A tyrosine lay on the helical surface of the target, where both helices of an 81-residue minibinder reached it in the starting model. The target was the outer membrane chaperone Skp (OmpH) from Flavobacteriaceae, or possibly one domain of it. All structures and changes in binding described here were computed, and none was measured.

Target sequence: MKNIILVLVILITGTSLQAQTKVGTIDADFILQQMPEMVKVEEGMKTYNTELQENLQSTVKQYEELIAAYQTNADTFNEEEKQSKEDEIITLENEIKNFRQKASVLMQMRNNELTQPLYLKIDEAMKAIITEQAYTQILNTSANGLAYADEKYDITDAVIKKLGITVKE

Starting binder sequence: MKRKEKLKELRERVMRVLNYILFNLEELKIQSEYLLENGGNMDNPPEIEFEYTPEQEKYDERFKEIDKKFEELFKELDKEE

Backbone model:
């Protein structure tokens, strides 16, 4: 127990150089938007959005055809065929109804895929700054909902300089 | 379920599906424009006014024809009573 008490006293008095913390902040999303590679990410997202629109339109076309067939042939279907067609109609209705949420998730997943290599570049530059300026922790203001951070410890501009990019006005 | 009542339910669902189609197309347009401007963050999208497109007008026209066919079917059922 003496060793535990000694460690606590050292921590209280602040005599341990290894225990000192330096916490900084980074706005990774701001840096991302400054990167020239974002032009290709934006083009890829537009292409993917177009693909999602085409998928919706294809599903809607199937729905319209199924409704038209039901309207034309309802009197000629036996009960089993009628139930099967009604089940197909309900399936497509649910796909169209749920499309908004599905598309939102797919768009976010695609964006994450396209931006991940750029965030890795930001991470590498950030790690260089961490080493050079002896930071112990860096919080991403884009993701953490910080109520306050001292600008003195904001490394965003230093990371931008390390990446060799020019901030757009 | 009576045949007439089931057909009324289907007609109502079909017209609700039209609303989902129109909303889904507008939402995809909003997402595309917002993601390009804001780096993929959709948590706080800007206020965007609904704009009716020629494509959405074509859906309206086609669903009007679908609805007209429902009305014709109802007329046939009324004659059977």
């Amino acid at each position: 127990m003496k060793n535990i008490i000694l460690v606590l006293v050292i921590l209280i008095t602040g005599t341990s150089l290894q225990a000192q913390t330096k916490v900084g902040t980074i706005d990774a999303d701001f840096i991302l938007q400054q990167m020239p590679e974002m032009v290709k990410v934006e083009e890829g997202m537009k292409t993917y959005n177009t693909e999602l629109q085409e998928n919706l339109q294809s599903t809607v076309k199937q729905y319209e055809e199924l409704i038209a067939a039901y309207q034309t042939n309802a009197d000629t279907f036996n009960e089993e065929e009628k139930q099967s067609k009604e089940d197909e109609i309900i399936t497509l209705e649910n796909e169209i109804k749920n499309f908004r949420q599905k598309a939102s998730v797919l768009m976010q997943m695609r964006n994450n895929e396209l931006t991940q290599p750029l965030y890795l570049k930001i991470d590498e530059a950030m790690k260089a700054i961490i080493t050079e300026q002896a930071y112990t922790q860096i919080l991403n203001t884009s993701a953490n909902g910080l109520a306050y951070a001292d600008e003195k410890y904001d490394i965003t501009d230093a990371v931008i300089k390390k990446l060799g990019i020019t901030v757009k006005e | 379920m009576k045949r007439k009542e089931k057909l009324k339910e289907l007609r109502e669902r079909v017209m609700r599906v039209l609303n989902y189609i129109l909303f889904n197309l507008e939402e995809l347009k909003i997402q595309s424009e917002y993601l390009l401007e804001n780096g993929g963050n959709m948590d706080n999208p800007p206020e965007i006014e609904f704009e009716y497109t020629p494509e959405q007008e074509k859906y309206d026209e086609r669903f009007k024809e679908i609805d007209k066919k429902f009305e014709e079917l109802f007329k046939e059922l009324d004659k059977e009573e």

The binder's first helix ran from the target's Asp75 to its Glu42, passing that tyrosine, Tyr63, and a nonpolar stretch that included Leu52, Leu56 and Phe99. The second helix followed the target from Gln57 to Gln71. Each design was made from the running best and compared with it, beginning with the starting binder.

The complex between the target and the S32L variant was predicted to be tighter than the starting complex. Ser32, in the binder's first helix, had touched only the target's Asn49. Leucine kept that contact and also reached Met45, Lys46 and Met107. Methionines and the hydrocarbon stem of a lysine make good partners for a nonpolar side chain, so the gain probably came from covering surface that serine was too small to reach. S32L became the running best.

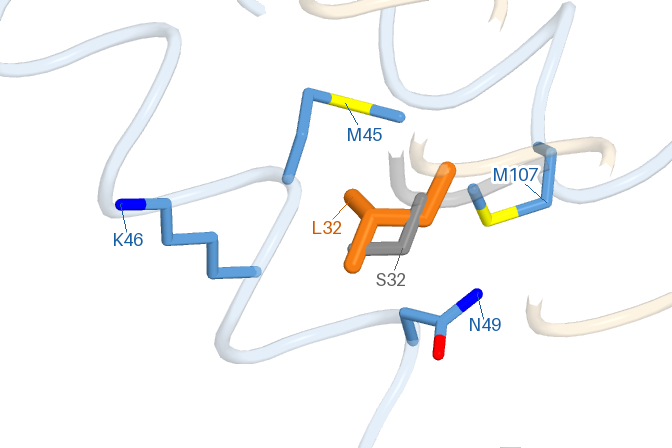
S32L beside the target's Met45, Lys46, Asn49 and Met107, with the old side chain gray, the new one orange and target residues blue. Throughout, dashed lines are the polar contacts of just the one model drawn; some don't hold up in repeat predictions, and the text doesn't count them.

With R3Y+Y20W+Q31V, the modelled association deteriorated. All three replacements lay in the first helix. Arg3 had formed a salt bridge with the target's Asp75, whereas the uncharged tyrosine rested against Ala74 and Lys82. Trp20 added the target's Ile96 to an existing contact with Lys97, and Val31 only grazed Arg100 where glutamine had met Ser104. The binder also shifted, and its Asn24 lost a hydrogen bond to the backbone of the target's Ile96. Lost polar pairings may have outweighed the new packing, but no single replacement could be blamed.

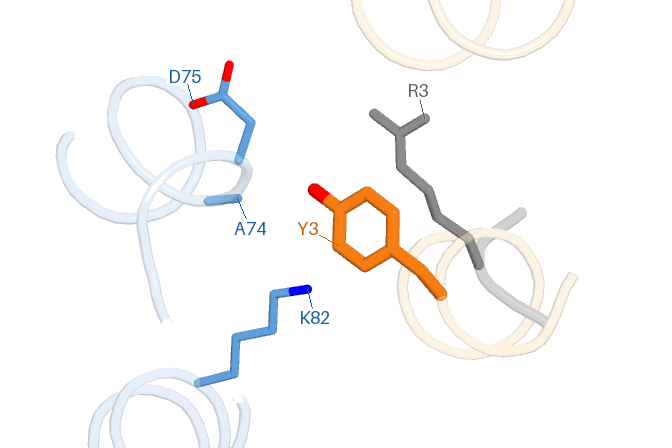
R3Y with the target's Ala74, Asp75 and Lys82.

For L10F+L36I+F70H, predicted binding fell sharply. The binder could not be placed on the target with confidence, so only the old contacts offered clues. In the first helix, Leu10 had lain against the target's Tyr70, and Leu36 against Glu42 and Lys46. In the second, Phe70 had covered the target's Ile67 and Gln71, and a smaller, more polar histidine might suit that isoleucine poorly. Disturbing both ends of the interface together may have been too much.

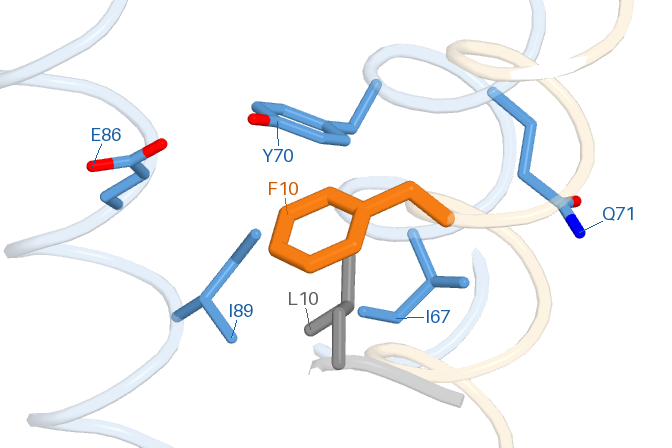
L10F, laid onto the earlier design's pose, near the target's Ile67, Tyr70, Gln71, Glu86 and Ile89.

With N24Y+N41R+E55H in place, the binder plausibly bound less well, according to the prediction. Asn24, midway along the first helix, had nestled against the target's Leu56 and Phe99 and hydrogen-bonded to the backbone of Ile96. Tyrosine, perhaps too large for that space, lay against Arg100 instead. In the second helix, His55 lost the hydrogen bond that glutamate had made to the target's Gln57. Arg41, in the binder's loop, gained a salt bridge with the target's Asp29, which apparently did not make up for the losses.

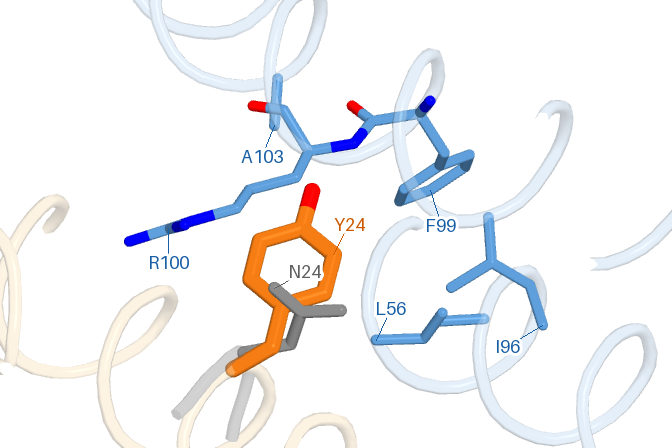
N24Y among the target's Leu56, Ile96, Phe99, Arg100 and Ala103.

The Y20D variant was expected to bind about as tightly as the running best. Both tyrosine and aspartate at this first-helix position touched the target's Lys97, although the acid made no salt bridge with it. The aromatic ring therefore seemed dispensable, and placing a negative charge near a lysine brought no evident reward. The running best kept Tyr20.

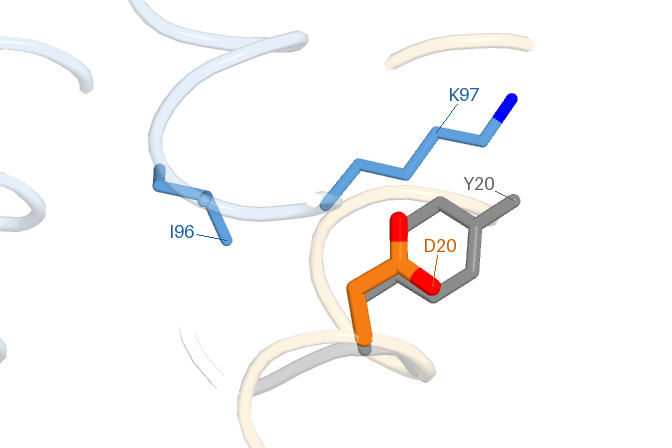
Y20D beside the target's Ile96 and Lys97.

With F23W+E55H+F63R, the computed association weakened greatly. The binder's Phe23 had rested on the target's Arg100, its Glu55 had bonded to Gln57, and its Phe63, in the second helix, had packed against Tyr63 and Glu64. None of the new side chains held a steady contact with the target. Even Arg63 did not pair with the target's Glu64, so a charge that looked complementary seemed a poor exchange for ring packing, though its share of the loss was unknown.

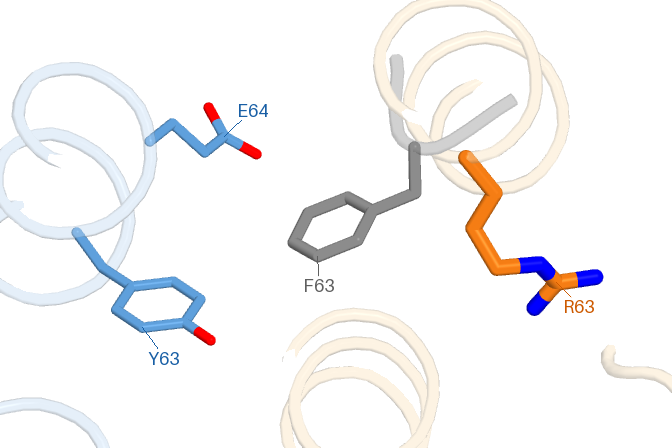
F63R with the target's Tyr63 and Glu64.

Predicted binding was also far down for R3H+L36E+I66G. His3 met the target's Lys82 in place of the bridge to Asp75. Glu36 kept the contact with the target's Lys46 but left Glu42, whose like charge may have repelled it. In the second helix, Gly66 lost the backbone hydrogen bond that Ile66 had made to the target's Gln71. Glycine can still make such bonds, but it tends to loosen helices. The whole binder moved, and the causes could not be separated.

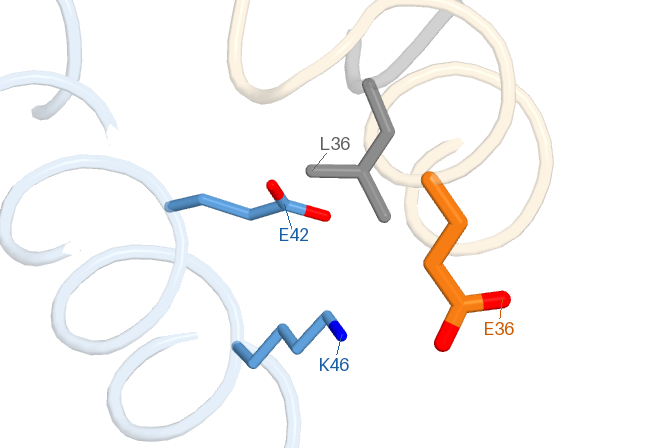
L36E beside the target's Glu42 and Lys46.

The model suggested that L10F+R13N+L73M bound less well than the running best. Phe10 kept the contact with the target's Tyr70 and added Ile89, so this replacement alone probably did not explain the earlier failure to find a reliable pose. Met73, in the second helix, touched the target's Gln71 as leucine had. The clearest local loss was in the first helix, where Arg13 had both packed against the target's Glu93 and formed a salt bridge with it. The short, neutral asparagine offered only a hydrogen bond, a possible cause of the decline.

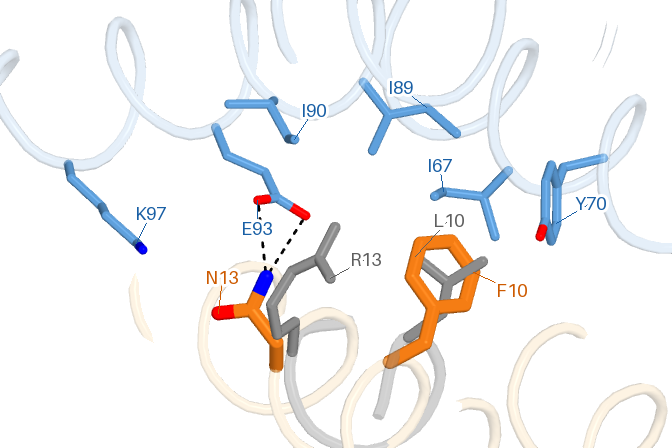
L10F+R13N near the target's Ile67, Tyr70, Ile89, Ile90, Glu93 and Lys97.

The complex with the L28V variant was predicted to be looser than that of the running best. Leu28, in the first helix, had fitted among the target's Leu52, Gln53 and Phe99. Valine preserved a backbone hydrogen bond to the target's Asn49 but no longer reached Leu52, and the binder's nearby Leu32 lost contact with Met107. Since both side chains are nonpolar, leucine's extra length probably mattered, perhaps along with its greater preference for helices.

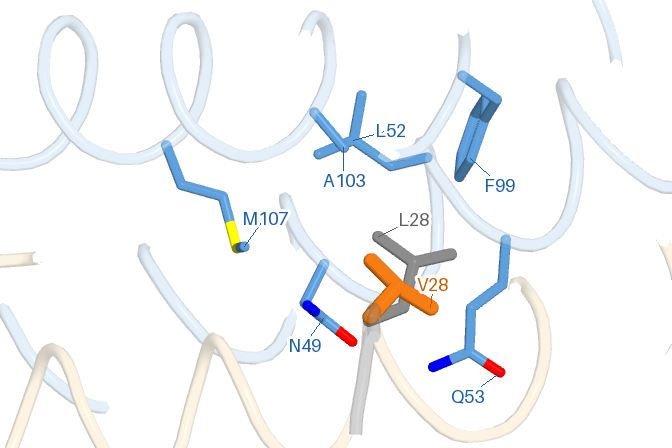
L28V among the target's Asn49, Leu52, Gln53, Phe99, Ala103 and Met107.

With F63V, the modelled association again deteriorated. The binder's Phe63 had spanned the gap to the target's Tyr63 and Glu64, whereas valine made no lasting contact. Arginine had failed to hold these contacts too. The position thus appeared to need a broad ring, since neither a small nonpolar group nor a long charged one took its place.

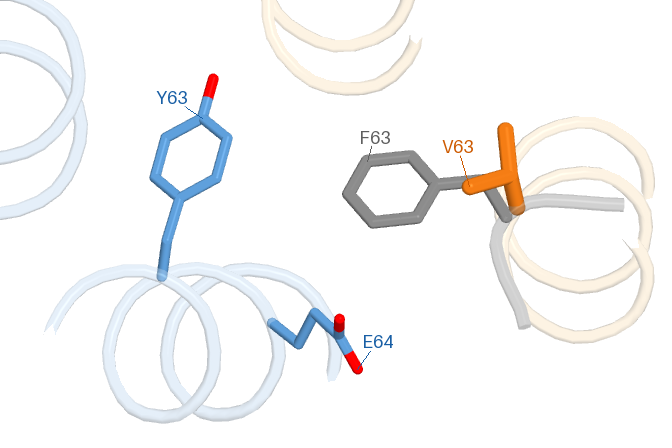
F63V with the target's Tyr63 and Glu64.

For L35M+N41D+I66M, predicted binding was essentially flat. Met35, in the first helix, stayed on the target's Met107 and exchanged Asn111 for Gln108. Asp41 in the loop, like the asparagine before it, had no steady partner. Met66 retained the backbone bond to the target's Gln71 and added packing on Glu64 and Ile67. These positions seemed tolerant of similar side chains, although opposing effects could have cancelled. The running best was unchanged.

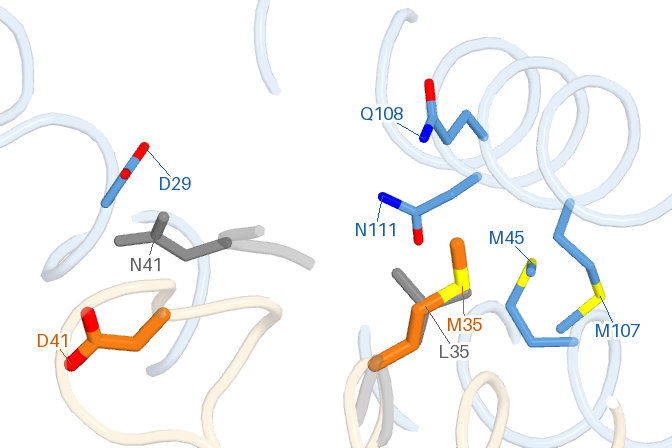
L35M+N41D near the target's Asp29, Met45, Met107, Gln108 and Asn111.

With E55D in place, the binder was expected to bind far less well. Aspartate kept the charge but was one methylene shorter, and the hydrogen bond to the target's Gln57 disappeared. Farther along the second helix, Tyr59 left the target's Val60 and Phe63 left Tyr63. Glutamate's reach may have helped to seat this part of the helix.

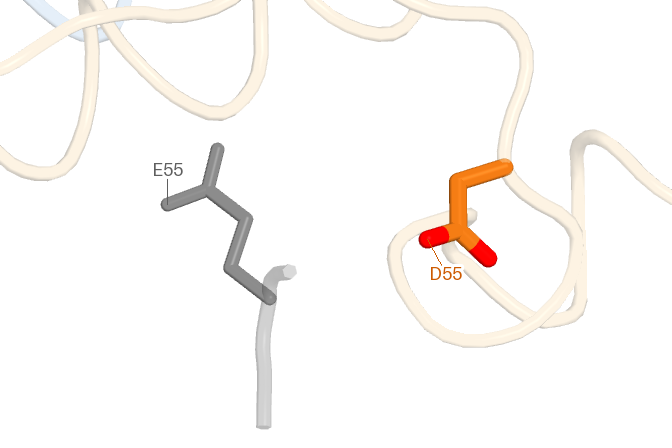
E55D, with the old binder laid onto the new pose and no target residue close enough to be drawn.

The E55S complex was likewise computed to be much weaker than that of the running best. Serine also missed the target's Gln57, and the binder's Tyr59 and Phe63 lost the same contacts. Neither charge nor hydrogen-bonding ability in a short side chain seemed sufficient. The missing bond did not fully explain the size of these losses, however, because N24Y+N41R+E55H had also lacked it and had suffered less.

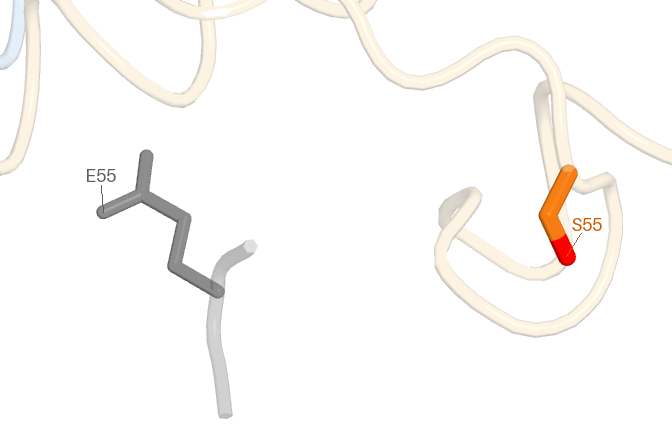
E55S, with the old binder laid onto the new pose and no target residue near enough to appear.

With V14A+F23L+N24D, the predicted association improved. All three replacements lay in the first helix. Ala14 gave up valine's contact with the target's Ile67 and only brushed Tyr63, while Leu23 rested on Arg100 as phenylalanine had. Asp24 kept the packing on the target's Leu56 and Phe99, but its hydrogen bond went to the backbone of Arg100 instead of Ile96. The binder's Gln31 also gained a hydrogen bond to the target's Ser104. Smaller side chains may have let the helix settle better, though no replacement could be credited alone. This design became the running best.

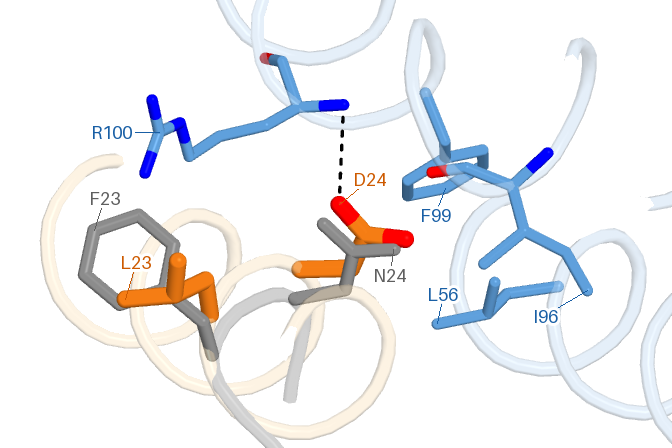
F23L+N24D with the target's Leu56, Ile96, Phe99 and Arg100.

For K6R, computed binding stayed about level. Lys6, near the start of the first helix, had packed against the target's Glu86. Arginine formed salt bridges with Glu79 and Glu86 but also came close to the positively charged Lys82. Repulsion, together with the modest value of exposed salt bridges, may have offset the gain. The replacement was not carried forward.

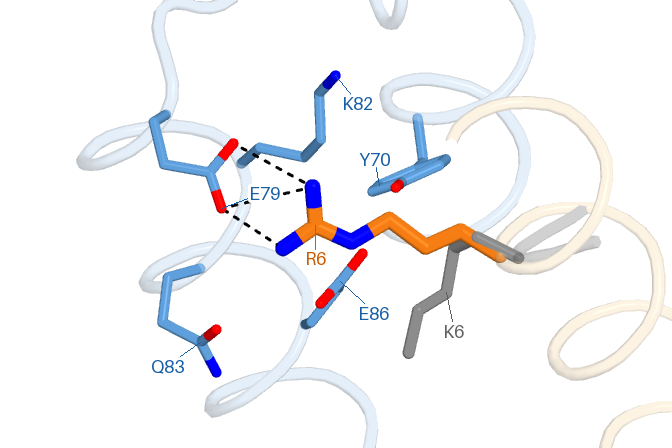
K6R among the target's Tyr70, Glu79, Lys82, Gln83 and Glu86.

The best design overall was V14A+F23L+N24D+S32L. It had a confidently modelled interface and was predicted to bind better than the starting binder.

Final binder sequence: MKRKEKLKELRERAMRVLNYILLDLEELKIQLEYLLENGGNMDNPPEIEFEYTPEQEKYDERFKEIDKKFEELFKELDKEE

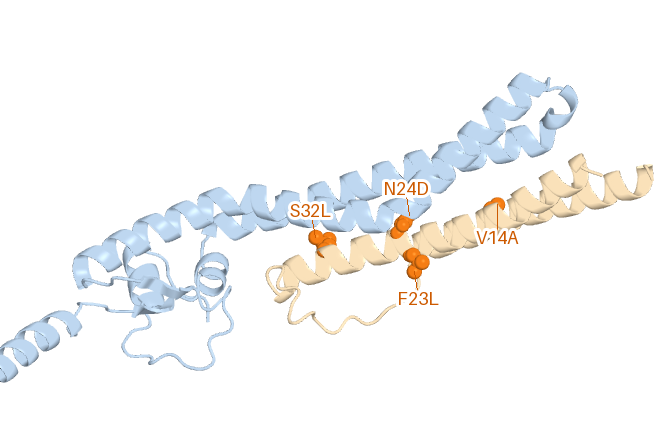
The whole final complex, with the target pale blue, the binder pale orange and the side chains that differ from the start as orange spheres.

Against this target, the predictions favored nonpolar side chains long enough to reach their partners: the binder's Leu32 against Met45 and Met107, its Leu28 against Leu52 and Phe99, and its Phe63 against Tyr63. They also favored a full-length glutamate at binder position 55, facing the target's Gln57. Shortening position 28, 55 or 63 was unfavorable in each case.

With less certainty, because the replacements came in groups, the predictions favored a compact polar residue at binder position 24 that could bond to the target's backbone, and modest side chains at 14 and 23. They supported keeping the binder's Arg3 and Arg13 opposite the target's Asp75 and Glu93, and leaving its Leu36 and Phe70 in place. Large rings at binder positions 23 and 24 and glycine at 66 appeared only in designs predicted to be weaker. Positions 6 and 20 tolerated the replacements tried, but new charge pairings at the edge of the site brought no clear predicted benefit.